The target is the Hpt domain-containing protein of Cloacibacillus porcorum.

Target sequence: MGNAPLFEKMLCKFLTDQSFSEARKSFESCEWQSFMRNVHTLKGLSGNLSINVIYNTASQIVSLLRANDLEGAKALFPSLEEEYGAVSKAIGLAAEAD

Starting binder sequence: SRAKREALRLFVKMARDAARQAAEEAGEEPEELEDEDDDDIDVDKARRLLKRYMPGYVSVFEKLARLPN

Predicted starting complex, target first:
């Protein structure tokens, strides 16, 4: 890929995307349809950016919700939180480096 | 320095997962990548994996690798 500045801009856009924060709010409010929609959006964004650690967990959560396995989906959300935090920290650190 | 190492390890893990996925899609046995010593990141090997499997991240990785230890 010969377009590193564009890709880095997309990574910074990932940091400002609201899907994760909205998913967390929905999780805390037990709004499961909204939770699924926001995790699904995060899955798509992560897949487009090759952020496989988030993509894989988000995919599992969506699959569990679609199968009506709410408890399984809830059990995975802490993993998604941890992965999102680690990725966000790494991207943010790189964005501050010159 | 700890934040630098954590970020580098994350991208190495993502590159290894991408390589494993590519081998599975090709019907090949995934190469067993060495069990890494957690304290020893081989930057040159990581760079090669990223360039091959996650090329958009090469610039990001280089920026991280240049940070002070």
């Amino acid at each position: 890929m010969g377009n590193a500045p564009l890709f880095e801009k997309m990574l910074c856009k990932f940091l400002t995307d609201q899907s994760f924060s909205e998913a967390r709010k929905s999780f805390e409010s037990c709004e499961w349809q909204s939770f699924m929609r926001n995790v699904h959006t995060l899955k798509g964004l992560s897949g487009n950016l090759s952020i496989n650690v988030i993509y894989n967990t988000a995919s599992q959560i969506v699959s569990l919700l679609r199968a009506n396995d709410l408890e399984g989906a809830k059990a995975l959300f802490p993993s998604l939180e941890e992965e999102y935090g680690a990725v966000s920290k790494a991207i943010g650190l790189a964005a501050e480096a010159d | 320095s700890r934040a630098k190492r954590e970020a580098l390890r994350l991208f190495v893990k993502m590159a290894r997962d991408a390589a494993r996925q590519a081998a599975e899609e090709a019907g090949e046995e995934p190469e067993e990548l060495e069990d890494e010593d957690d304290d020893d990141i081989d930057v040159d090997k990581a760079r090669r994996l990223l360039k091959r499997y996650m090329p958009g991240y090469v610039s990001v990785f280089e920026k991280l690798a240049r940070l002070p230890n």

Every structure and effect on binding here is a computed prediction, plausible but not measured.

## Round 1: positions 57 and 59

The binder changes are Y to L at position 57 and S to E at position 59. Their predicted effect on binding is strongly negative.

Y57, in binder helix 3, lies against target F7, L11 and S50 and hydrogen-bonds to the L49 backbone. Leucine cannot make that bond and meets target M10 and I51 instead. Binder position 59 trades a hydrogen bond to target E8 for contact with N3, perhaps because like charges repel. The binder shifts, loosening helix 1 from target A90, V87 and N52. The starting design remains the parent sequence.

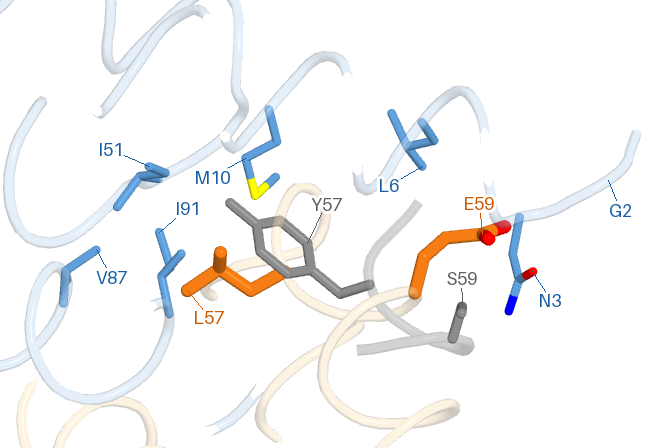
Y to L at position 57 and S to E at position 59 near target N3, M10 and I51, with old side chains gray, new ones orange and target residues blue. Here and below, any dashes link polar atoms that lie close in one sampled model; the text goes by what most predictions agree on, which may be fewer bonds.

## Round 2: positions 24 and 64

The binder bearing E to A at position 24 and L to I at position 64 is predicted to stick to the target better than the parent sequence.

Position 24, in helix 1, has no lasting target contact either way, though alanine generally favors helices. In helix 3, L64 touches target L93 and A94, while I64 keeps only A94. The contacts do not explain the gain, and neither change is tested alone. Both are carried forward.

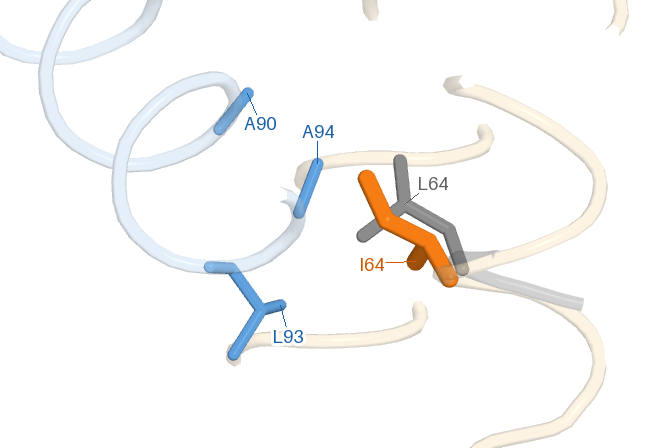
L to I at position 64, with target A90, L93 and A94.

## Round 3: positions 57 and 67

With Y to M at position 57 and L to I at position 67, the variant is predicted to bind far more weakly than the parent sequence.

M57 keeps target S50 and reaches M10 and I51, but gives up F7, L11 and the bond to L49. Binder I67, in the terminal loop, preserves leucine's contacts with target L93 and A97, so the missing tyrosine is the likelier cause. Binder F11 also leaves target A90, and binder K63 loses its salt bridge to E8.

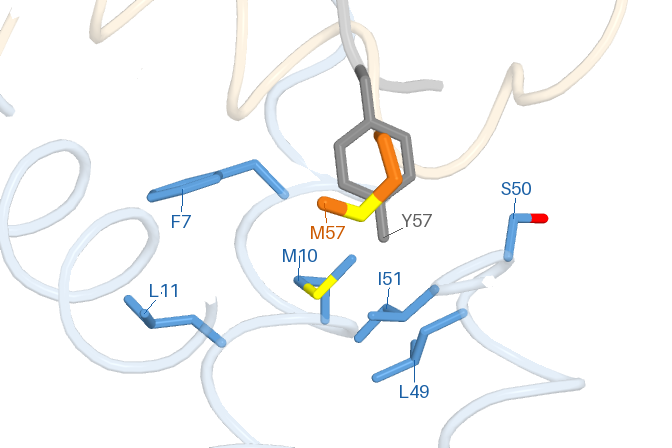
Y to M at position 57, with target F7, M10, L11, L49, S50 and I51.

## Round 4: positions 11 and 14

What F to I at position 11 and M to Y at position 14 produce in the model is much weaker binding.

Both sit in helix 1. In the parent sequence, F11 rests on target A90, while M14 lies along I51, N52 and V53 and makes a backbone hydrogen bond with N52. The variant cannot be placed reliably. A rigid ring may fit poorly where methionine can bend.

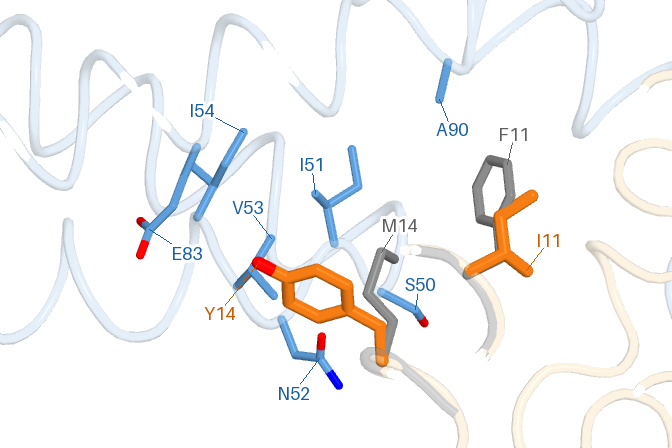
F to I at position 11 and M to Y at position 14, overlaid on the parent pose near target I51, N52, V53 and A90.

## Round 5: positions 6 and 67

The variant with E to P at position 6 and L to R at position 67 is expected to be a far weaker binder.

Binder E6 forms a salt bridge with target K89, which proline loses while probably also disturbing helix 1. R67 keeps target L93 and gains a salt bridge to E96, but leaves A97. The new charge pair does not rescue this combination.

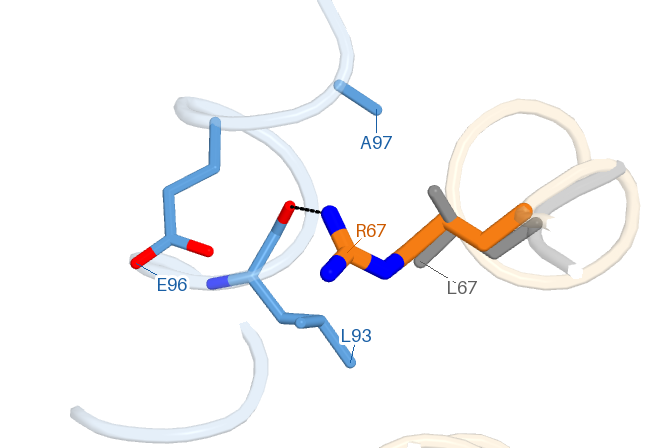
L to R at position 67, with target L93, E96 and A97.

## Round 6: positions 60 and 64

Changing V to L at position 60 and I to L at position 64 has a strongly negative predicted effect.

In helix 3, V60 touches target E8 and A94, whereas L60 touches L11 and A94. The restored L64 meets target L93 in place of A94. Binder F11, Y57 and K63 lose their respective contacts with target A90, S50 and E8. Extra bulk at position 60 may push the helix out of place.

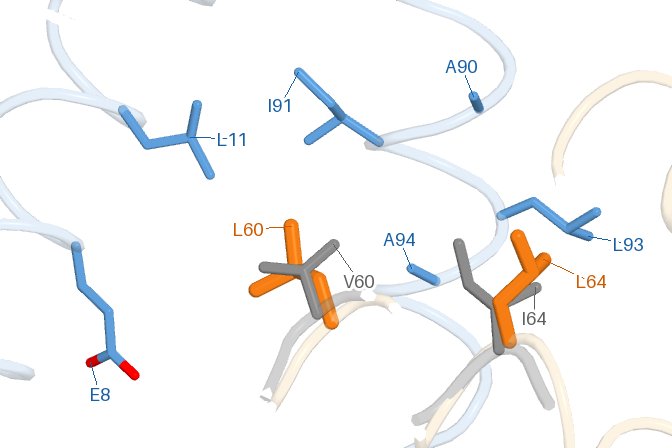
V to L at position 60 and I to L at position 64, with target E8, L11, L93 and A94.

## Round 7: positions 11 and 67

With F to W at position 11 and L to N at position 67, the binder is predicted to hold the target far less well than the parent sequence.

No dependable binding arrangement emerges. Tryptophan may be too large beside target A90, and polar asparagine seems a poor substitute for leucine against target L93 and A97.

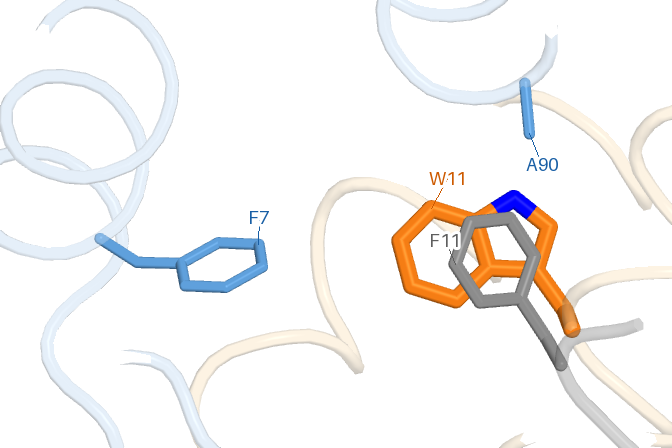
F to W at position 11, with target F7 and A90.

## Round 8: positions 13 and 64

Next come K to L at position 13 and I to R at position 64. Against the parent sequence, the variant is computed to bind much more weakly.

Binder K13, in helix 1, leans on target V53, and I64 on A94. The variant's placement is uncertain, but arginine would bring a charge to a nonpolar patch, a plausible cost.

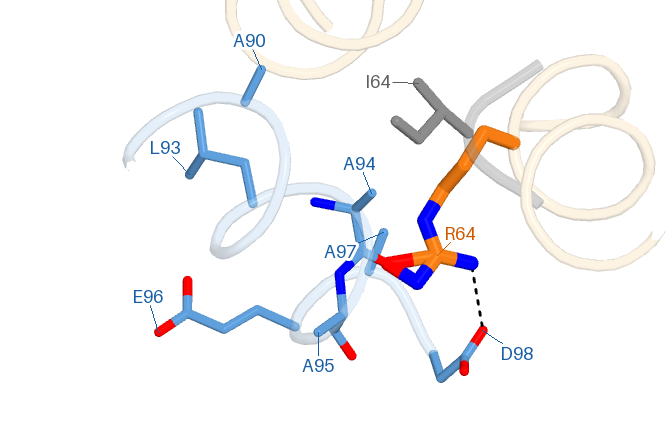
I to R at position 64, with target A90, L93, A94 and A97.

## Round 9: positions 57 and 67

Y to L at position 57 with L to A at position 67 produces far weaker predicted binding.

The model finds no convincing fit. Leucine again removes the ring and hydroxyl that serve target F7, L11 and L49, and alanine is probably too short to cover L93 and A97.

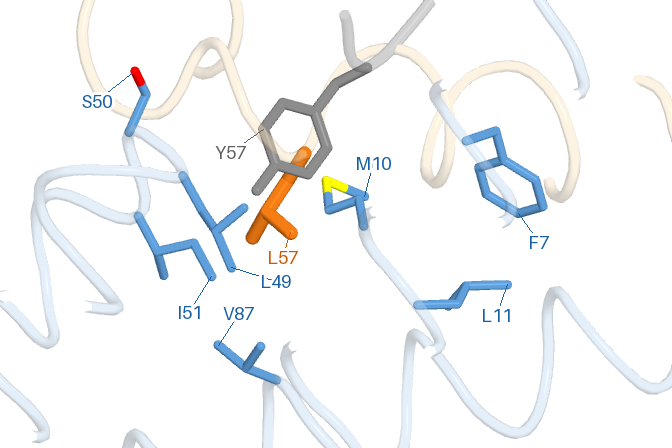
Y to L at position 57, with target F7, L11, L49 and S50.

## Round 10: positions 10 and 63

As a variant of the parent sequence, L to Q at position 10 with K to F at position 63 is a much poorer binder in the prediction.

Binder L10, in helix 1, fills a hydrophobic patch of target V53, A86 and V87. K63, in helix 3, forms salt bridges with target E8 and D98. The variant has no reliable placement, perhaps because it puts a polar group on the oily patch and an oily one by the acids.

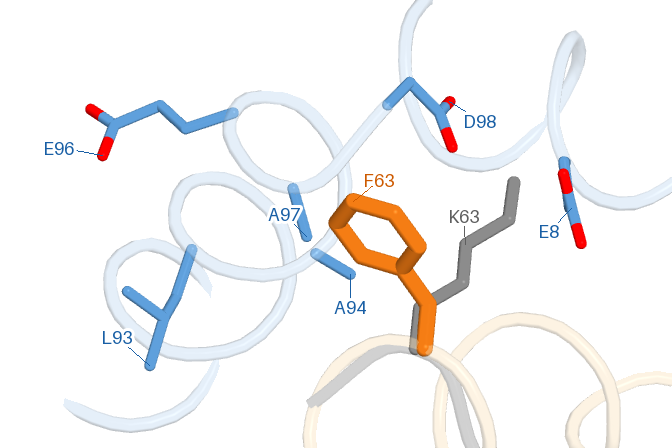
K to F at position 63, overlaid on the parent pose near target E8 and D98.

## Round 11: positions 11 and 14

The computed effect of F to Y at position 11 and M to F at position 14 is strongly negative.

The binder's position is unresolved. Tyrosine adds a hydroxyl near target A90, and phenylalanine may crowd I51, N52 and V53. As in round 4, a ring at position 14 accompanies a change at position 11, so their effects cannot be separated.

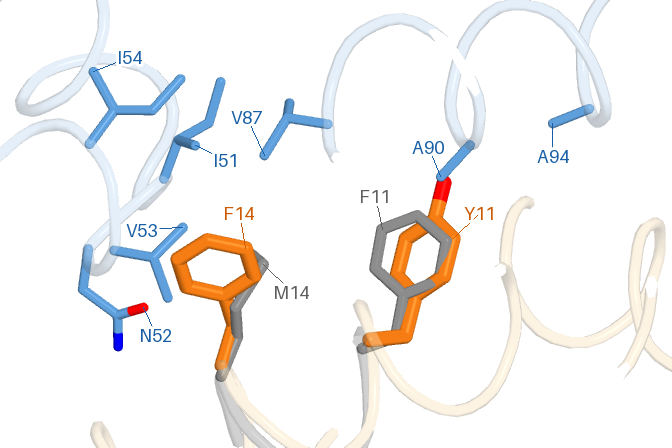
F to Y at position 11 and M to F at position 14, overlaid on the parent pose near target I51, N52, V53 and A90.

## Round 12: positions 11 and 67

The binder bearing F to E at position 11 and L to A at position 67 is expected to stick far worse than the parent sequence.

It has no trustworthy docking position. Glutamate brings a charge toward nonpolar target A90, while alanine offers little to L93 and A97. Either could be responsible.

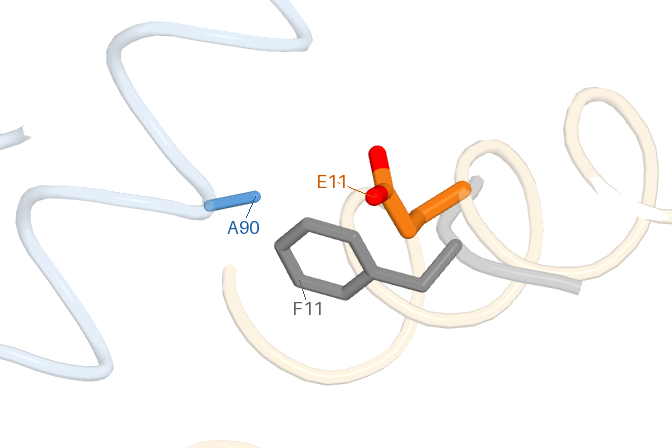
F to E at position 11, overlaid on the parent pose beside target A90.

## Round 13: positions 10 and 51

With L to A at position 10 and K to E at position 51, the variant binds far more weakly in the model, which cannot place it with confidence.

Alanine probably leaves the patch of target V53, A86 and V87 underfilled. Binder K51, in helix 2, has no lasting target contact, though reversing its charge could act indirectly.

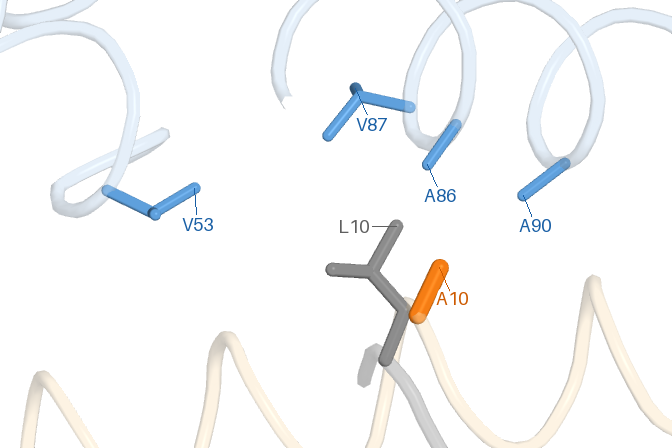
L to A at position 10, with target V53, A86, V87 and A90.

## Round 14: positions 10 and 57

What L to F at position 10 and Y to F at position 57 yield is much weaker predicted binding.

Binder F10 retains target V53, A86 and V87, but nearby K13 loses V53 and M14 loses N52, suggesting that the ring displaces helix 1. Binder F57 keeps target F7 and L11 but loses S50 and the hydrogen bond to L49. Tyrosine's hydroxyl may therefore matter, although it is not tested alone.

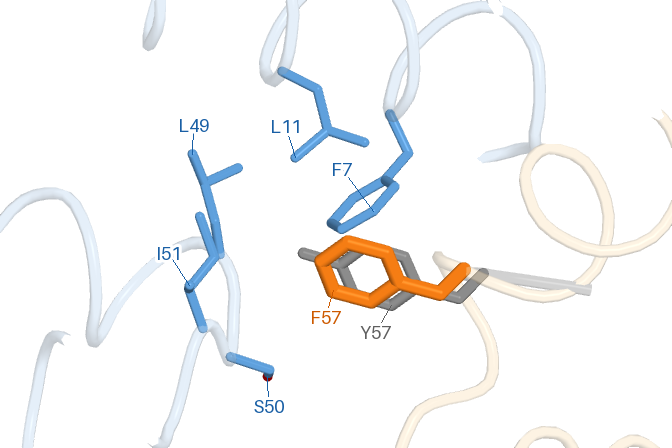
Y to F at position 57, with target F7, L11, L49 and S50.

## Round 15: positions 13 and 14

The variant with K to V at position 13 and M to S at position 14 is predicted to be a far weaker binder.

No clear complex forms in the model. Both replacements shorten side chains that reach target V53, and serine probably cannot cover I51 and N52 as methionine does. Both are also poorer helix formers.

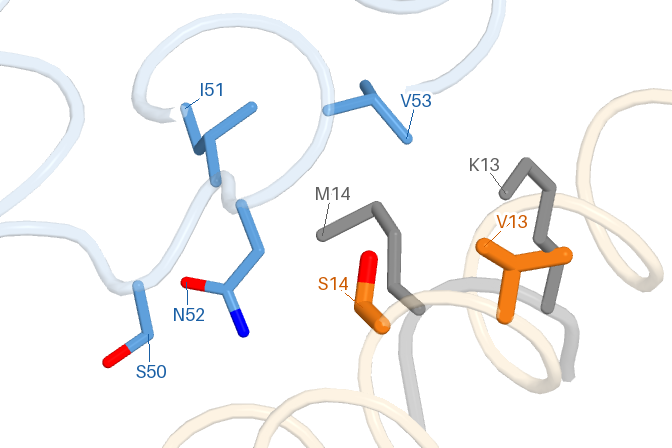
K to V at position 13 and M to S at position 14, with target I51, N52 and V53.

## Round 16: positions 11 and 56

The predicted effect of F to L at position 11 and G to Q at position 56 is positive.

G56, in helix 3, only grazes target F7. Glutamine lies against that ring and hydrogen-bonds to target S50. Binder L11 gives up phenylalanine's contact with target A90, while I64 now reaches A90 and L93, and K63 settles against E8. Binder M14 loses target I51, and E6 loses its salt bridge to K89, so neither contact seems essential.

Glutamine's new contacts are an appealing explanation, but the smaller residue at position 11 may also help the helices settle. Both changes enter the parent sequence.

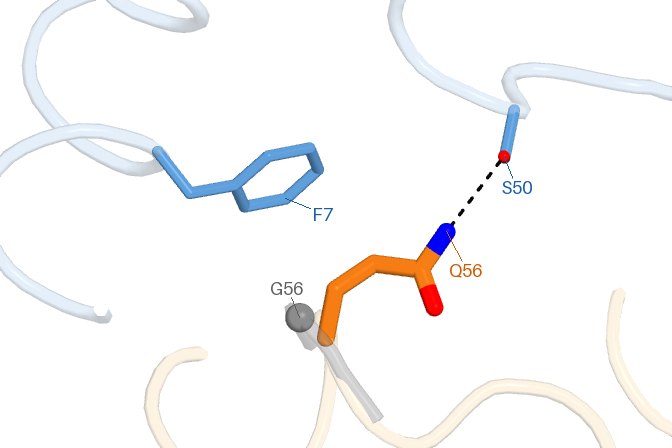
G to Q at position 56, with target F7 and S50.

## Round 17: positions 10 and 64

With L to F at position 10 and I to F at position 64, the binder is predicted to grip much less well than the new parent sequence.

Its placement is unreliable. Binder L10 fits against target V53, A86 and V87, and I64 against A90, L93 and A94. Phenylalanine is hydrophobic too, so size or shape is the likelier problem.

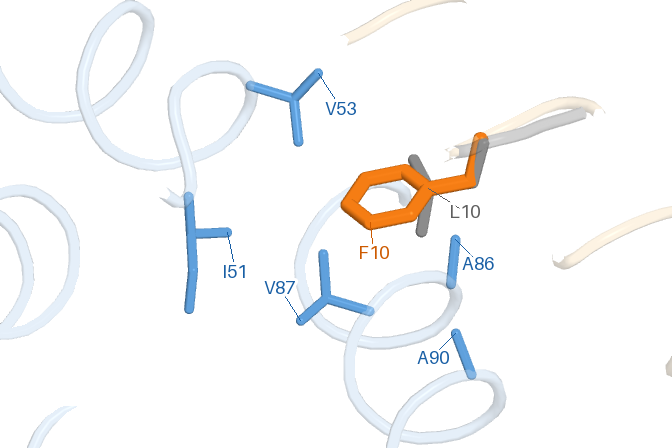
L to F at position 10, overlaid on the parent pose near target V53, A86 and V87.

## Round 18: positions 3 and 4

For A to M at position 3 and K to H at position 4, the comparison with the parent sequence predicts far weaker binding.

Binder A3 and K4, early in helix 1, only brush target L93, yet the variant has no credible placement. Such slight contacts do not explain the loss.

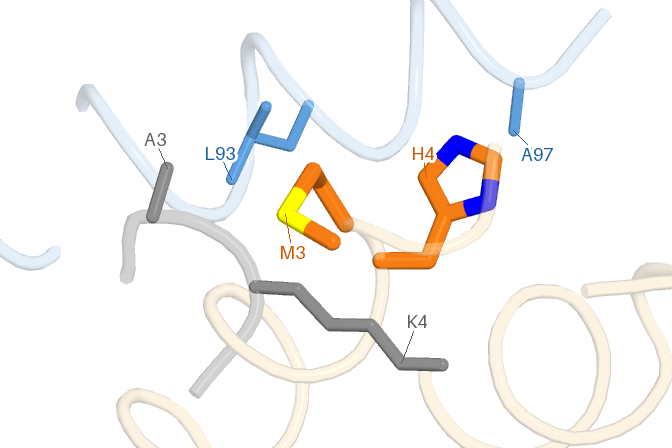
A to M at position 3 and K to H at position 4, with target L93 and A97.

## Round 19: positions 17 and 63

D to V at position 17 with K to A at position 63 produces much weaker computed binding.

Binder D17, in helix 1, just skims target N52 and V53. K63 lies along target E8, A97 and D98 and pairs with the acids, which alanine cannot do. The variant cannot be located reliably, and as in round 10, the lost charge is a plausible cause.

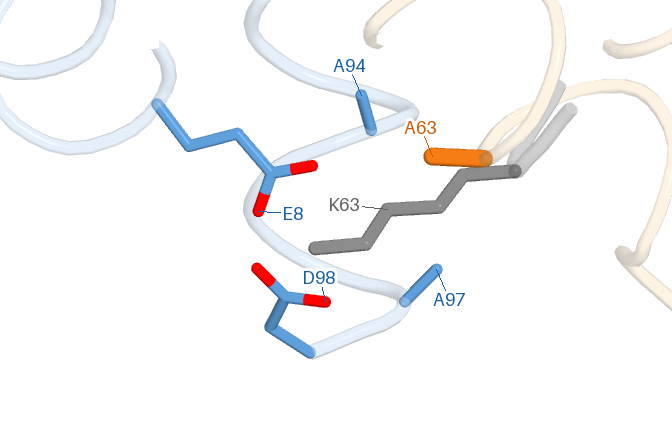
K to A at position 63, with target E8, A97 and D98.

## The resulting design

The best design comes from round 16 and carries F to L at position 11, E to A at position 24, G to Q at position 56 and L to I at position 64. Its interface is modelled with confidence, and it is predicted to bind far better than the starting design.

Final binder sequence: SRAKREALRLLVKMARDAARQAAAEAGEEPEELEDEDDDDIDVDKARRLLKRYMPQYVSVFEKIARLPN

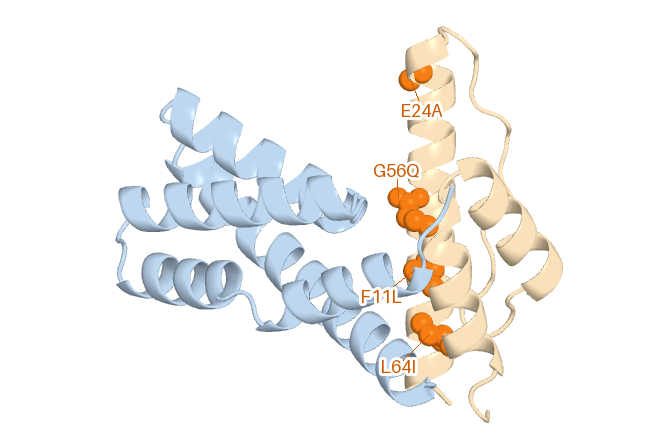
The whole final complex, with the target pale blue, the binder pale orange and side chains that differ from the start as orange spheres.

## What this target wants

Since all changes come in pairs, the preferences at single positions are inferences. In binder helix 3, the predictions favor tyrosine at position 57, with its ring against target F7 and L11 and a hydrogen bond to the L49 backbone. Beside it they favor Q56 for target F7 and S50, S59 for E8, and positively charged K63 between E8 and D98. Moderately sized aliphatic residues, binder V60, I64 and L67, suit the target surface around A90, L93, A94 and A97.

In helix 1, the predictions favor L10 on target V53, A86 and V87, the long K13 over V53, and flexible M14 along N52 and V53. Leucine serves at position 11 alongside Q56, without a lasting target contact.

They argue against replacing binder Y57 or K63, placing rings at positions 10, 14 or 64, shortening positions 10, 14 or 67, introducing proline into helix 1, and putting polar or charged groups on the target's hydrophobic patches.